# Side-chain swaps in a minibinder against a Bacillus recombinase domain protein

The target was a resolvase/invertase-type recombinase catalytic domain-containing protein from Bacillus.

Target sequence: MIYGYVRKSSEIQKPMLLKNIEELNQAGAEKVYCEIASESSEEKQALNELIAGLKSGDEVYLLGFNHLSRNESEVKSILEEIKARGAETKVLTK

Starting binder: SKKLKIVKVIFSLIEEIAKKYFGQDYKFAVTGYEDDAGLEEEAKILLKNGEEYIDVAFEIIEKRKGKSKELEKARKEFKERLKKEVKEILN

The two are predicted to dock like this:
């Protein structure tokens, strides 16, 4: 299955999130997980649910690695977990 | 918090719109918003932003399927549902 993931900060600003989700859908994402977190939150509830359901051969589409975390070390750890489940990550280019 | 409840309502409505009119499976997780400091002002901002999300969701549908009276009616109904639920949370 092809998944998408997007994270949005707490300021529910203009609906760029929906346009970002549409971009993921147009690229082939079949189910999109969305994190809506206040600036004080570092929770990754949607990302953890996505990862927990990954099967070998699945794909995860992102608009950028910064959606996984602002911390580059944590990005690496998350990508390794996705790969360990047999899934691949693709960062979409505009 | 009441802020968290409002944001959860917004994205619950977006999930419903996406499934019903896009045939798309979106999954929102909403976290944070741990207190109600400044709730009076922030609730107004959240309501306005929620209405904009509904508008953009229906604009995306209209791009794919064309405009219709059914979609215009649904758009208004979802906005009224949002207003009602926010009012109930604030009471």

All structures and effects on binding described here were computed predictions, not measurements.

Design 1. Swapping the binder's Y to L at position 33 and R to E at position 64 left predicted binding about equal to the start. Binder Y33 had rested against target S38 and made a backbone hydrogen bond to it, while R64 had formed a salt bridge with target E22. Neither replacement held a steady contact, which suggested that these interactions were dispensable. The starting binder remained the incumbent.

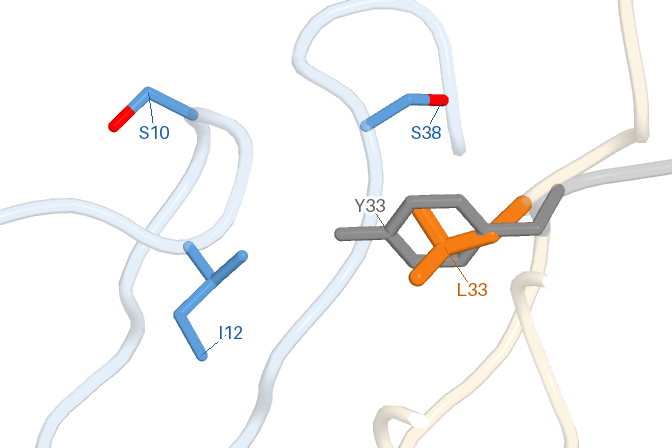
Y to L at position 33 near target S10, I12 and S38, with the old side chain gray, the new one orange and target residues blue. Here and below, any dashes link polar atoms that lie close in one sampled model; the description keeps to bonds found in a majority of the models.

Design 2. The variant with K to L at position 27, V to D at 30, G to Y at 32 and V to F at 56 was predicted to bind far less tightly than the incumbent. It could not be placed reliably on the target. Binder K27 had paired with target E49, and V30 had covered target I36, an unsuitable neighbor for a carboxylate, but no single swap could be blamed.

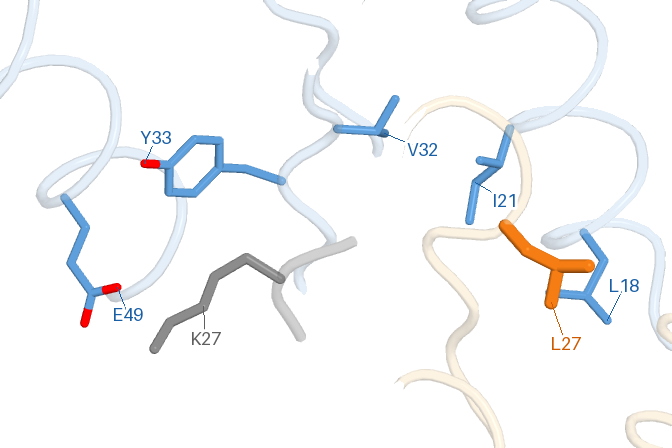
K to L at position 27, laid onto the incumbent's pose near target V32, Y33 and E49.

Design 3. There was reason to expect that A to I at position 29 with V to K at 30 made binding neither stronger nor weaker. Binder I29 kept the backbone hydrogen bonds to target C34 and I36, and K30 still lay against target I36, presumably through its aliphatic stem. Pairing between strands runs through the main chain, which may explain the tolerance.

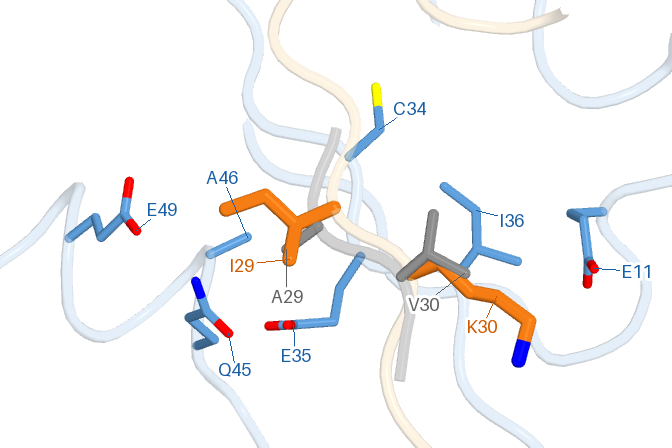
A to I at position 29 and V to K at 30, with target C34, I36, Q45 and A46.

Design 4. Set against the incumbent, K to M at position 27 with F to W at 28 gave weaker predicted binding. Methionine preserved the strand pairing and the packing against target Y33 but gave up the salt bridge to target E49. Tryptophan added target L17 to the hydrophobic patch that phenylalanine had covered. The cost could have come from the lost polar partner or the bulkier ring.

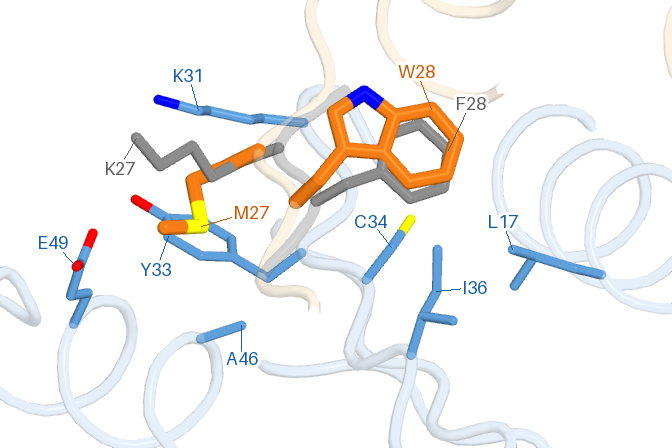
K to M at position 27 and F to W at 28, with target L17, Y33, I36 and E49.

Design 5. The variant with G to N at position 38 was predicted to bind more tightly, and it became the incumbent. This binder loop position had no stable contact with the target before or after. A backbone hydrogen bond to target S38 moved from binder Y33 to G32, and binder N49 lost its bond to the backbone of target I12. These shifts did not explain the gain.

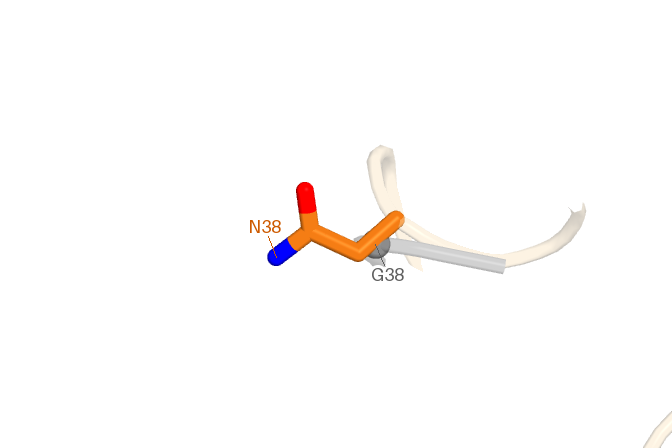
G to N at position 38, with no target residue close enough to be drawn.

Design 6. There was reason to expect that F to E at position 11 made binding far weaker. From the binder's first helix, the phenyl ring had reached target L17 and I36; with glutamate, no dependable binding arrangement emerged. This swap came alone, so the loss belonged to it, probably because a charge is costly to bury against hydrophobic side chains.

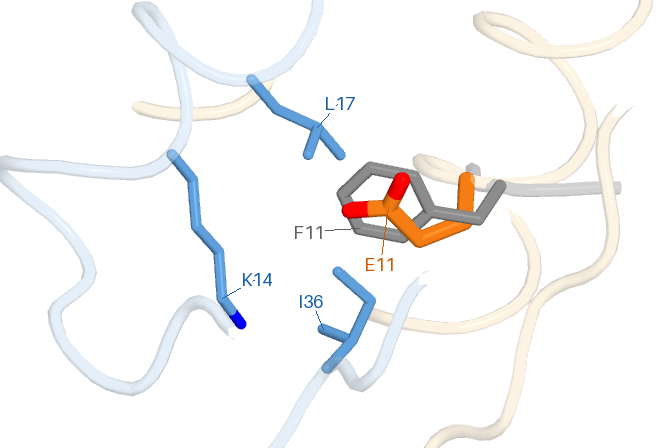
F to E at position 11, with target K14, L17 and I36.

Design 7. Compared with the incumbent, G to E at position 32 with R to F at 64 gave much weaker modelled binding. Binder E32 only grazed target S10, and the hydrogen bonds from binder positions 31 and 32 to target S38 disappeared. The salt bridge to target E22 went too, but design 1 had tolerated that, so I suspected the loss of glycine at the strand's end.

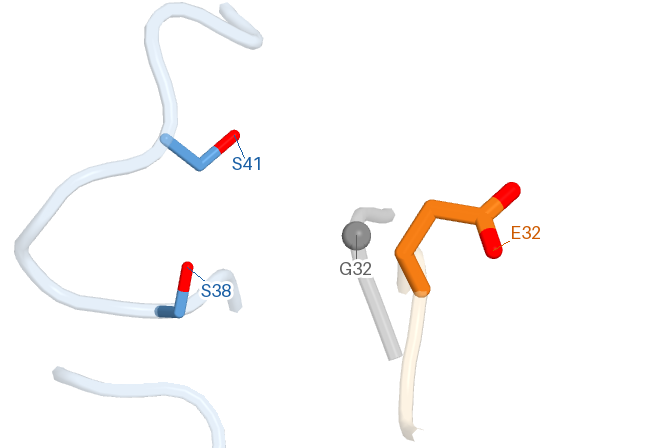
G to E at position 32, with target S38 and S41.

Design 8. The variant with T to R at position 31 and V to I at 56 was predicted to bind less tightly. Arginine gained salt bridges to target E35 and E43, but it approached the like charge of target R7 and lost threonine's hydrogen bonds to target S38 and S41. Binder I56 kept valine's partners, making position 31 the likelier cause.

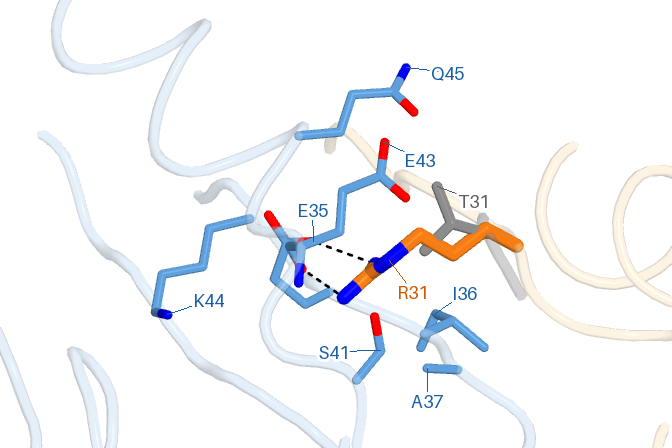
T to R at position 31, with target E35, S41 and E43.

Design 9. A to S at position 29 was expected to make binding neither stronger nor weaker. Serine retained the backbone pairing and the contact with target A46, and it hydrogen bonded to target Q45 where alanine had simply packed. A new hydrogen bond often only repays the cost of removing water from its partners. The swap was not kept.

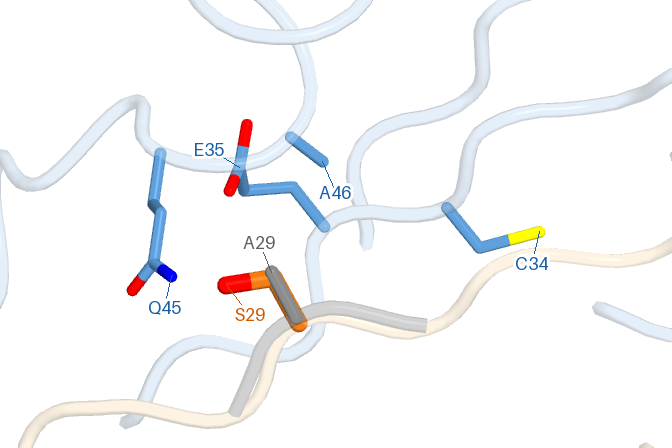
A to S at position 29, with target C34, Q45 and A46.

Design 10. Against the incumbent, K to H at position 27, A to S at 29, T to S at 31 and I to A at 61 gave stronger predicted binding, and all were carried forward. Histidine stayed against target Y33 and replaced the salt bridge to target E49 with a hydrogen bond. Binder S31 preserved threonine's contacts, including the bond to target S41, S29 kept the strand paired, and position 61 had no lasting contact. With so much conserved, the source of the gain was unclear, although the swap at 29 had been neutral alone.

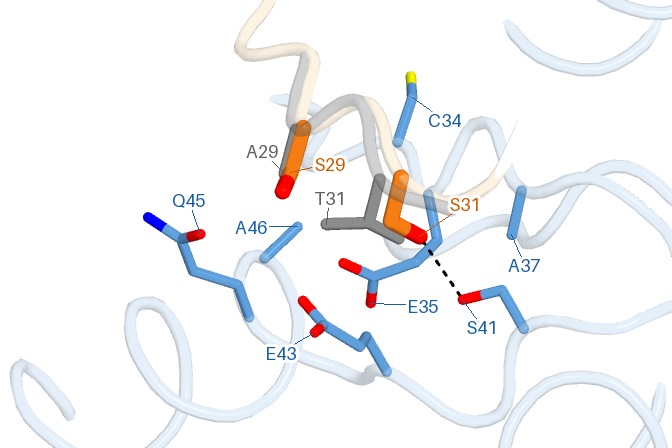
T to S at position 31 and A to S at 29, with target C34, S41, E43 and A46.

Design 11. The variant with S to V at position 29, S to I at 31, Y to V at 53 and A to L at 57 was predicted to bind far less tightly. Binder Y53 had spread across target K14, P15, L17 and L18, whereas valine hardly reached L18. Binder I31 also lacked the hydroxyl for target S41. These losses plausibly outweighed the new packing of V29 against target Q45 and L57 against target L18.

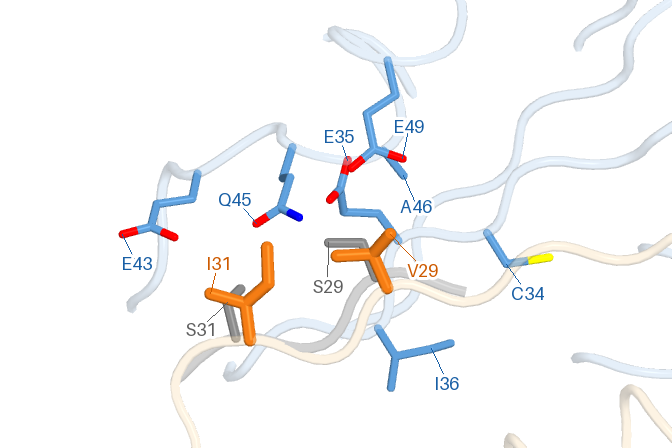
S to I at position 31 and S to V at 29, with target E35, E43, Q45 and A46.

Design 12. There was reason to expect that S to L at position 31 with N to Y at 49 made binding weaker. Leucine kept the backbone bonds and lay against target E43 and Q45, but could not hydrogen bond to target S41. Binder Y49 gained contact with target I12 and Q13. The added packing did not pay, perhaps because leucine suited its polar surroundings poorly.

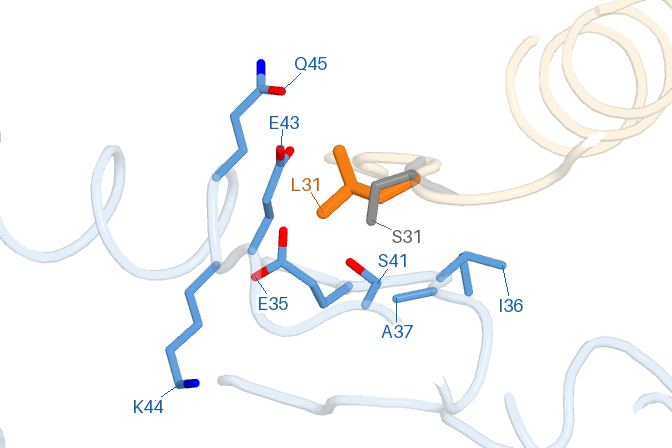
S to L at position 31, with target S41, E43 and Q45.

Design 13. Relative to the incumbent, V to L at position 7, F to I at 11 and S to Y at both 29 and 31 gave weaker computed binding. The tyrosines found new hydrogen bonds, including to target E49 and E35, but binder D25 and H27 lost their backbone pairing with target V32. Binder I11 no longer reached target L17, and L7 stayed peripheral. Accommodating the large rings may have lifted the strand's other end.

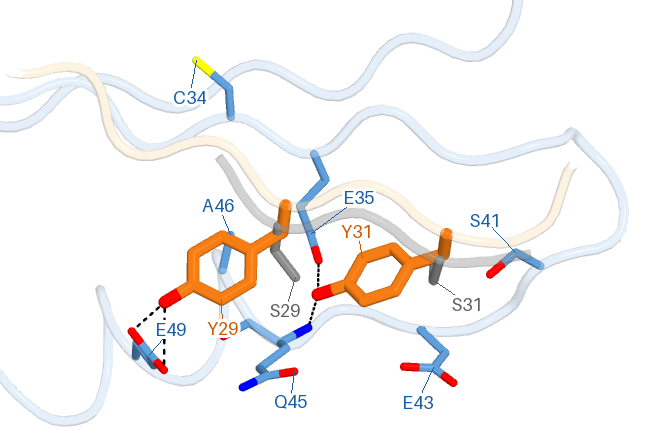
S to Y at positions 31 and 29, with target E35, E43, Q45 and E49.

Design 14. The variant with Y to L at position 33 and I to M at 60 was predicted to bind about as tightly as the incumbent. Leucine traded tyrosine's contacts with target I36, A37 and S38 for target S10, while methionine settled against target L18 and E22. Binder S31 lost its bonds to target S38 and S41 as hydrogen bonds formed elsewhere along the strand, so gains and losses may have cancelled.

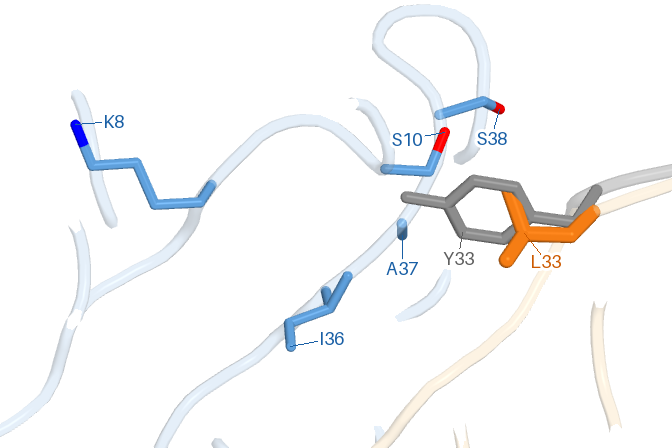
Y to L at position 33, with target S10, I36, A37 and S38.

Design 15. There was reason to expect that F to I at position 22 with R to A at 64 made binding stronger, and this design became the incumbent. Neither new side chain held onto the target. However, binder K63 took over the salt bridge to target E22 from R64, and binder I60 closed against target L18 and E22. The helices may have settled differently, though neither swap could be credited separately.

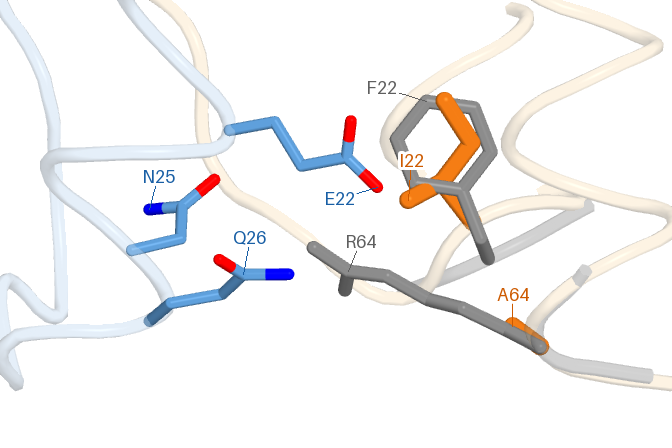
R to A at position 64 and F to I at 22, with target E22, N25 and Q26.

Design 16. Set against the incumbent, S to A at position 29 gave roughly equivalent predicted binding. Alanine kept the backbone bonds to target C34 and I36 and regained contact with target Q45. As in design 9, the hydroxyl seemed to matter little, and serine stayed.

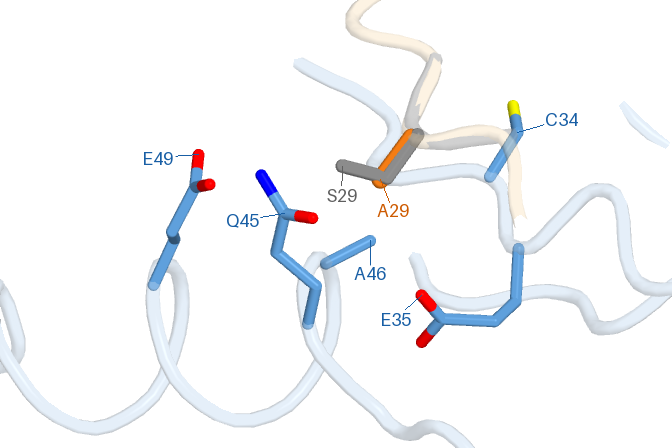
S to A at position 29, with target C34, Q45 and A46.

Design 17. The variant with L to I at position 46 was predicted to bind about as tightly as the incumbent and was not kept. Leucine had touched target I12, but isoleucine did not do so consistently, and binder F11 and Y53 lost that contact too. I inferred that packing against this target loop residue contributed little.

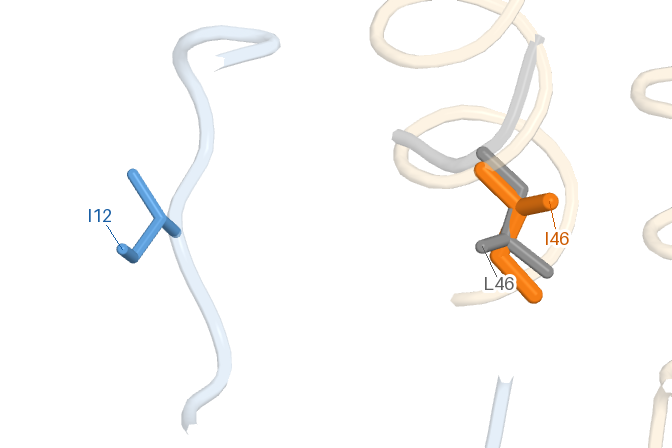
L to I at position 46, with target I12.

Design 18. Together, Y to E at position 26, S to W at 31, G to H at 32 and V to W at 56 were expected to make binding far weaker. No trustworthy complex emerged from which to read new contacts. Binder Y26 had covered target I21, and V56 had fitted against target P15 and L18. A charge beside a hydrophobic patch, or large rings replacing small residues, could each have been responsible.

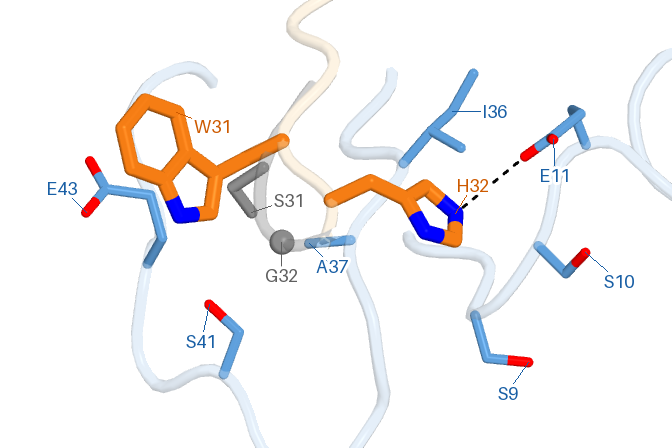
S to W at position 31 and G to H at 32, with target S10, I36, S41 and E43.

Design 19. Compared with the incumbent, S to V at position 29 left modelled binding about the same. Valine maintained the strand pairing and touched target Q45 as well as A46. The bond from binder S31 to target S41 dropped out without evident cost, and the incumbent stood.

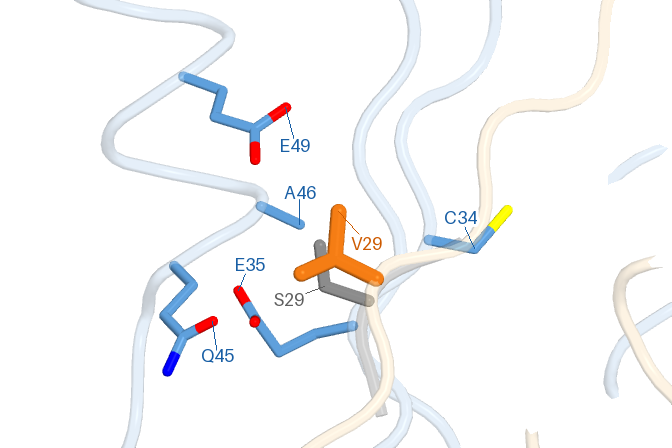
S to V at position 29, with target C34, Q45 and A46.

The best overall was design 15, with a confidently modelled interface and far stronger predicted binding than the start. It carried F to I at position 22, K to H at 27, A to S at 29, T to S at 31, G to N at 38, I to A at 61 and R to A at 64.

Final binder: SKKLKIVKVIFSLIEEIAKKYIGQDYHFSVSGYEDDANLEEEAKILLKNGEEYIDVAFEIAEKAKGKSKELEKARKEFKERLKKEVKEILN

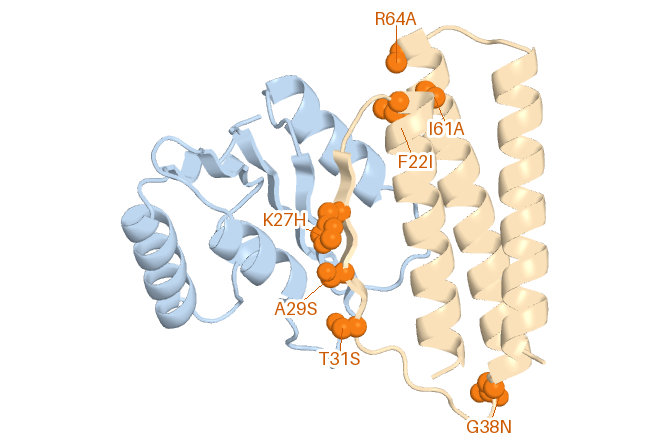
The whole final complex, with the target pale blue, the binder pale orange and side chains that differ from the start as orange spheres.

The predictions favored a binder strand, positions 25 to 31, paired backbone to backbone with target V32 through S38. Beside it, binder F11, Y26, F28, Y53, V56 and I60 covered the hydrophobic surface formed by target P15, L17, L18, I21 and I36. The evidence for keeping a hydrophobic side chain was clearest at 11; the case for a large aromatic at 53 rested on combined swaps.

Along the strand, the favored designs had histidine or lysine at 27, able to lie on target Y33 while offering target E49 a polar partner. Position 29 accepted alanine, serine and valine about equally. Position 31 did best with serine or threonine, perhaps as much for size as for the bond to target S41, which could be lost harmlessly. Every design with a larger residue at 31, or without glycine at 32, fared worse, although each carried other swaps.

The predictions therefore argued against acidic residues facing the hydrophobic patch and against bulk at the strand's end, even when it added contacts. They did not require arginine at 64, and they favored asparagine at binder position 38 for reasons the contacts did not reveal.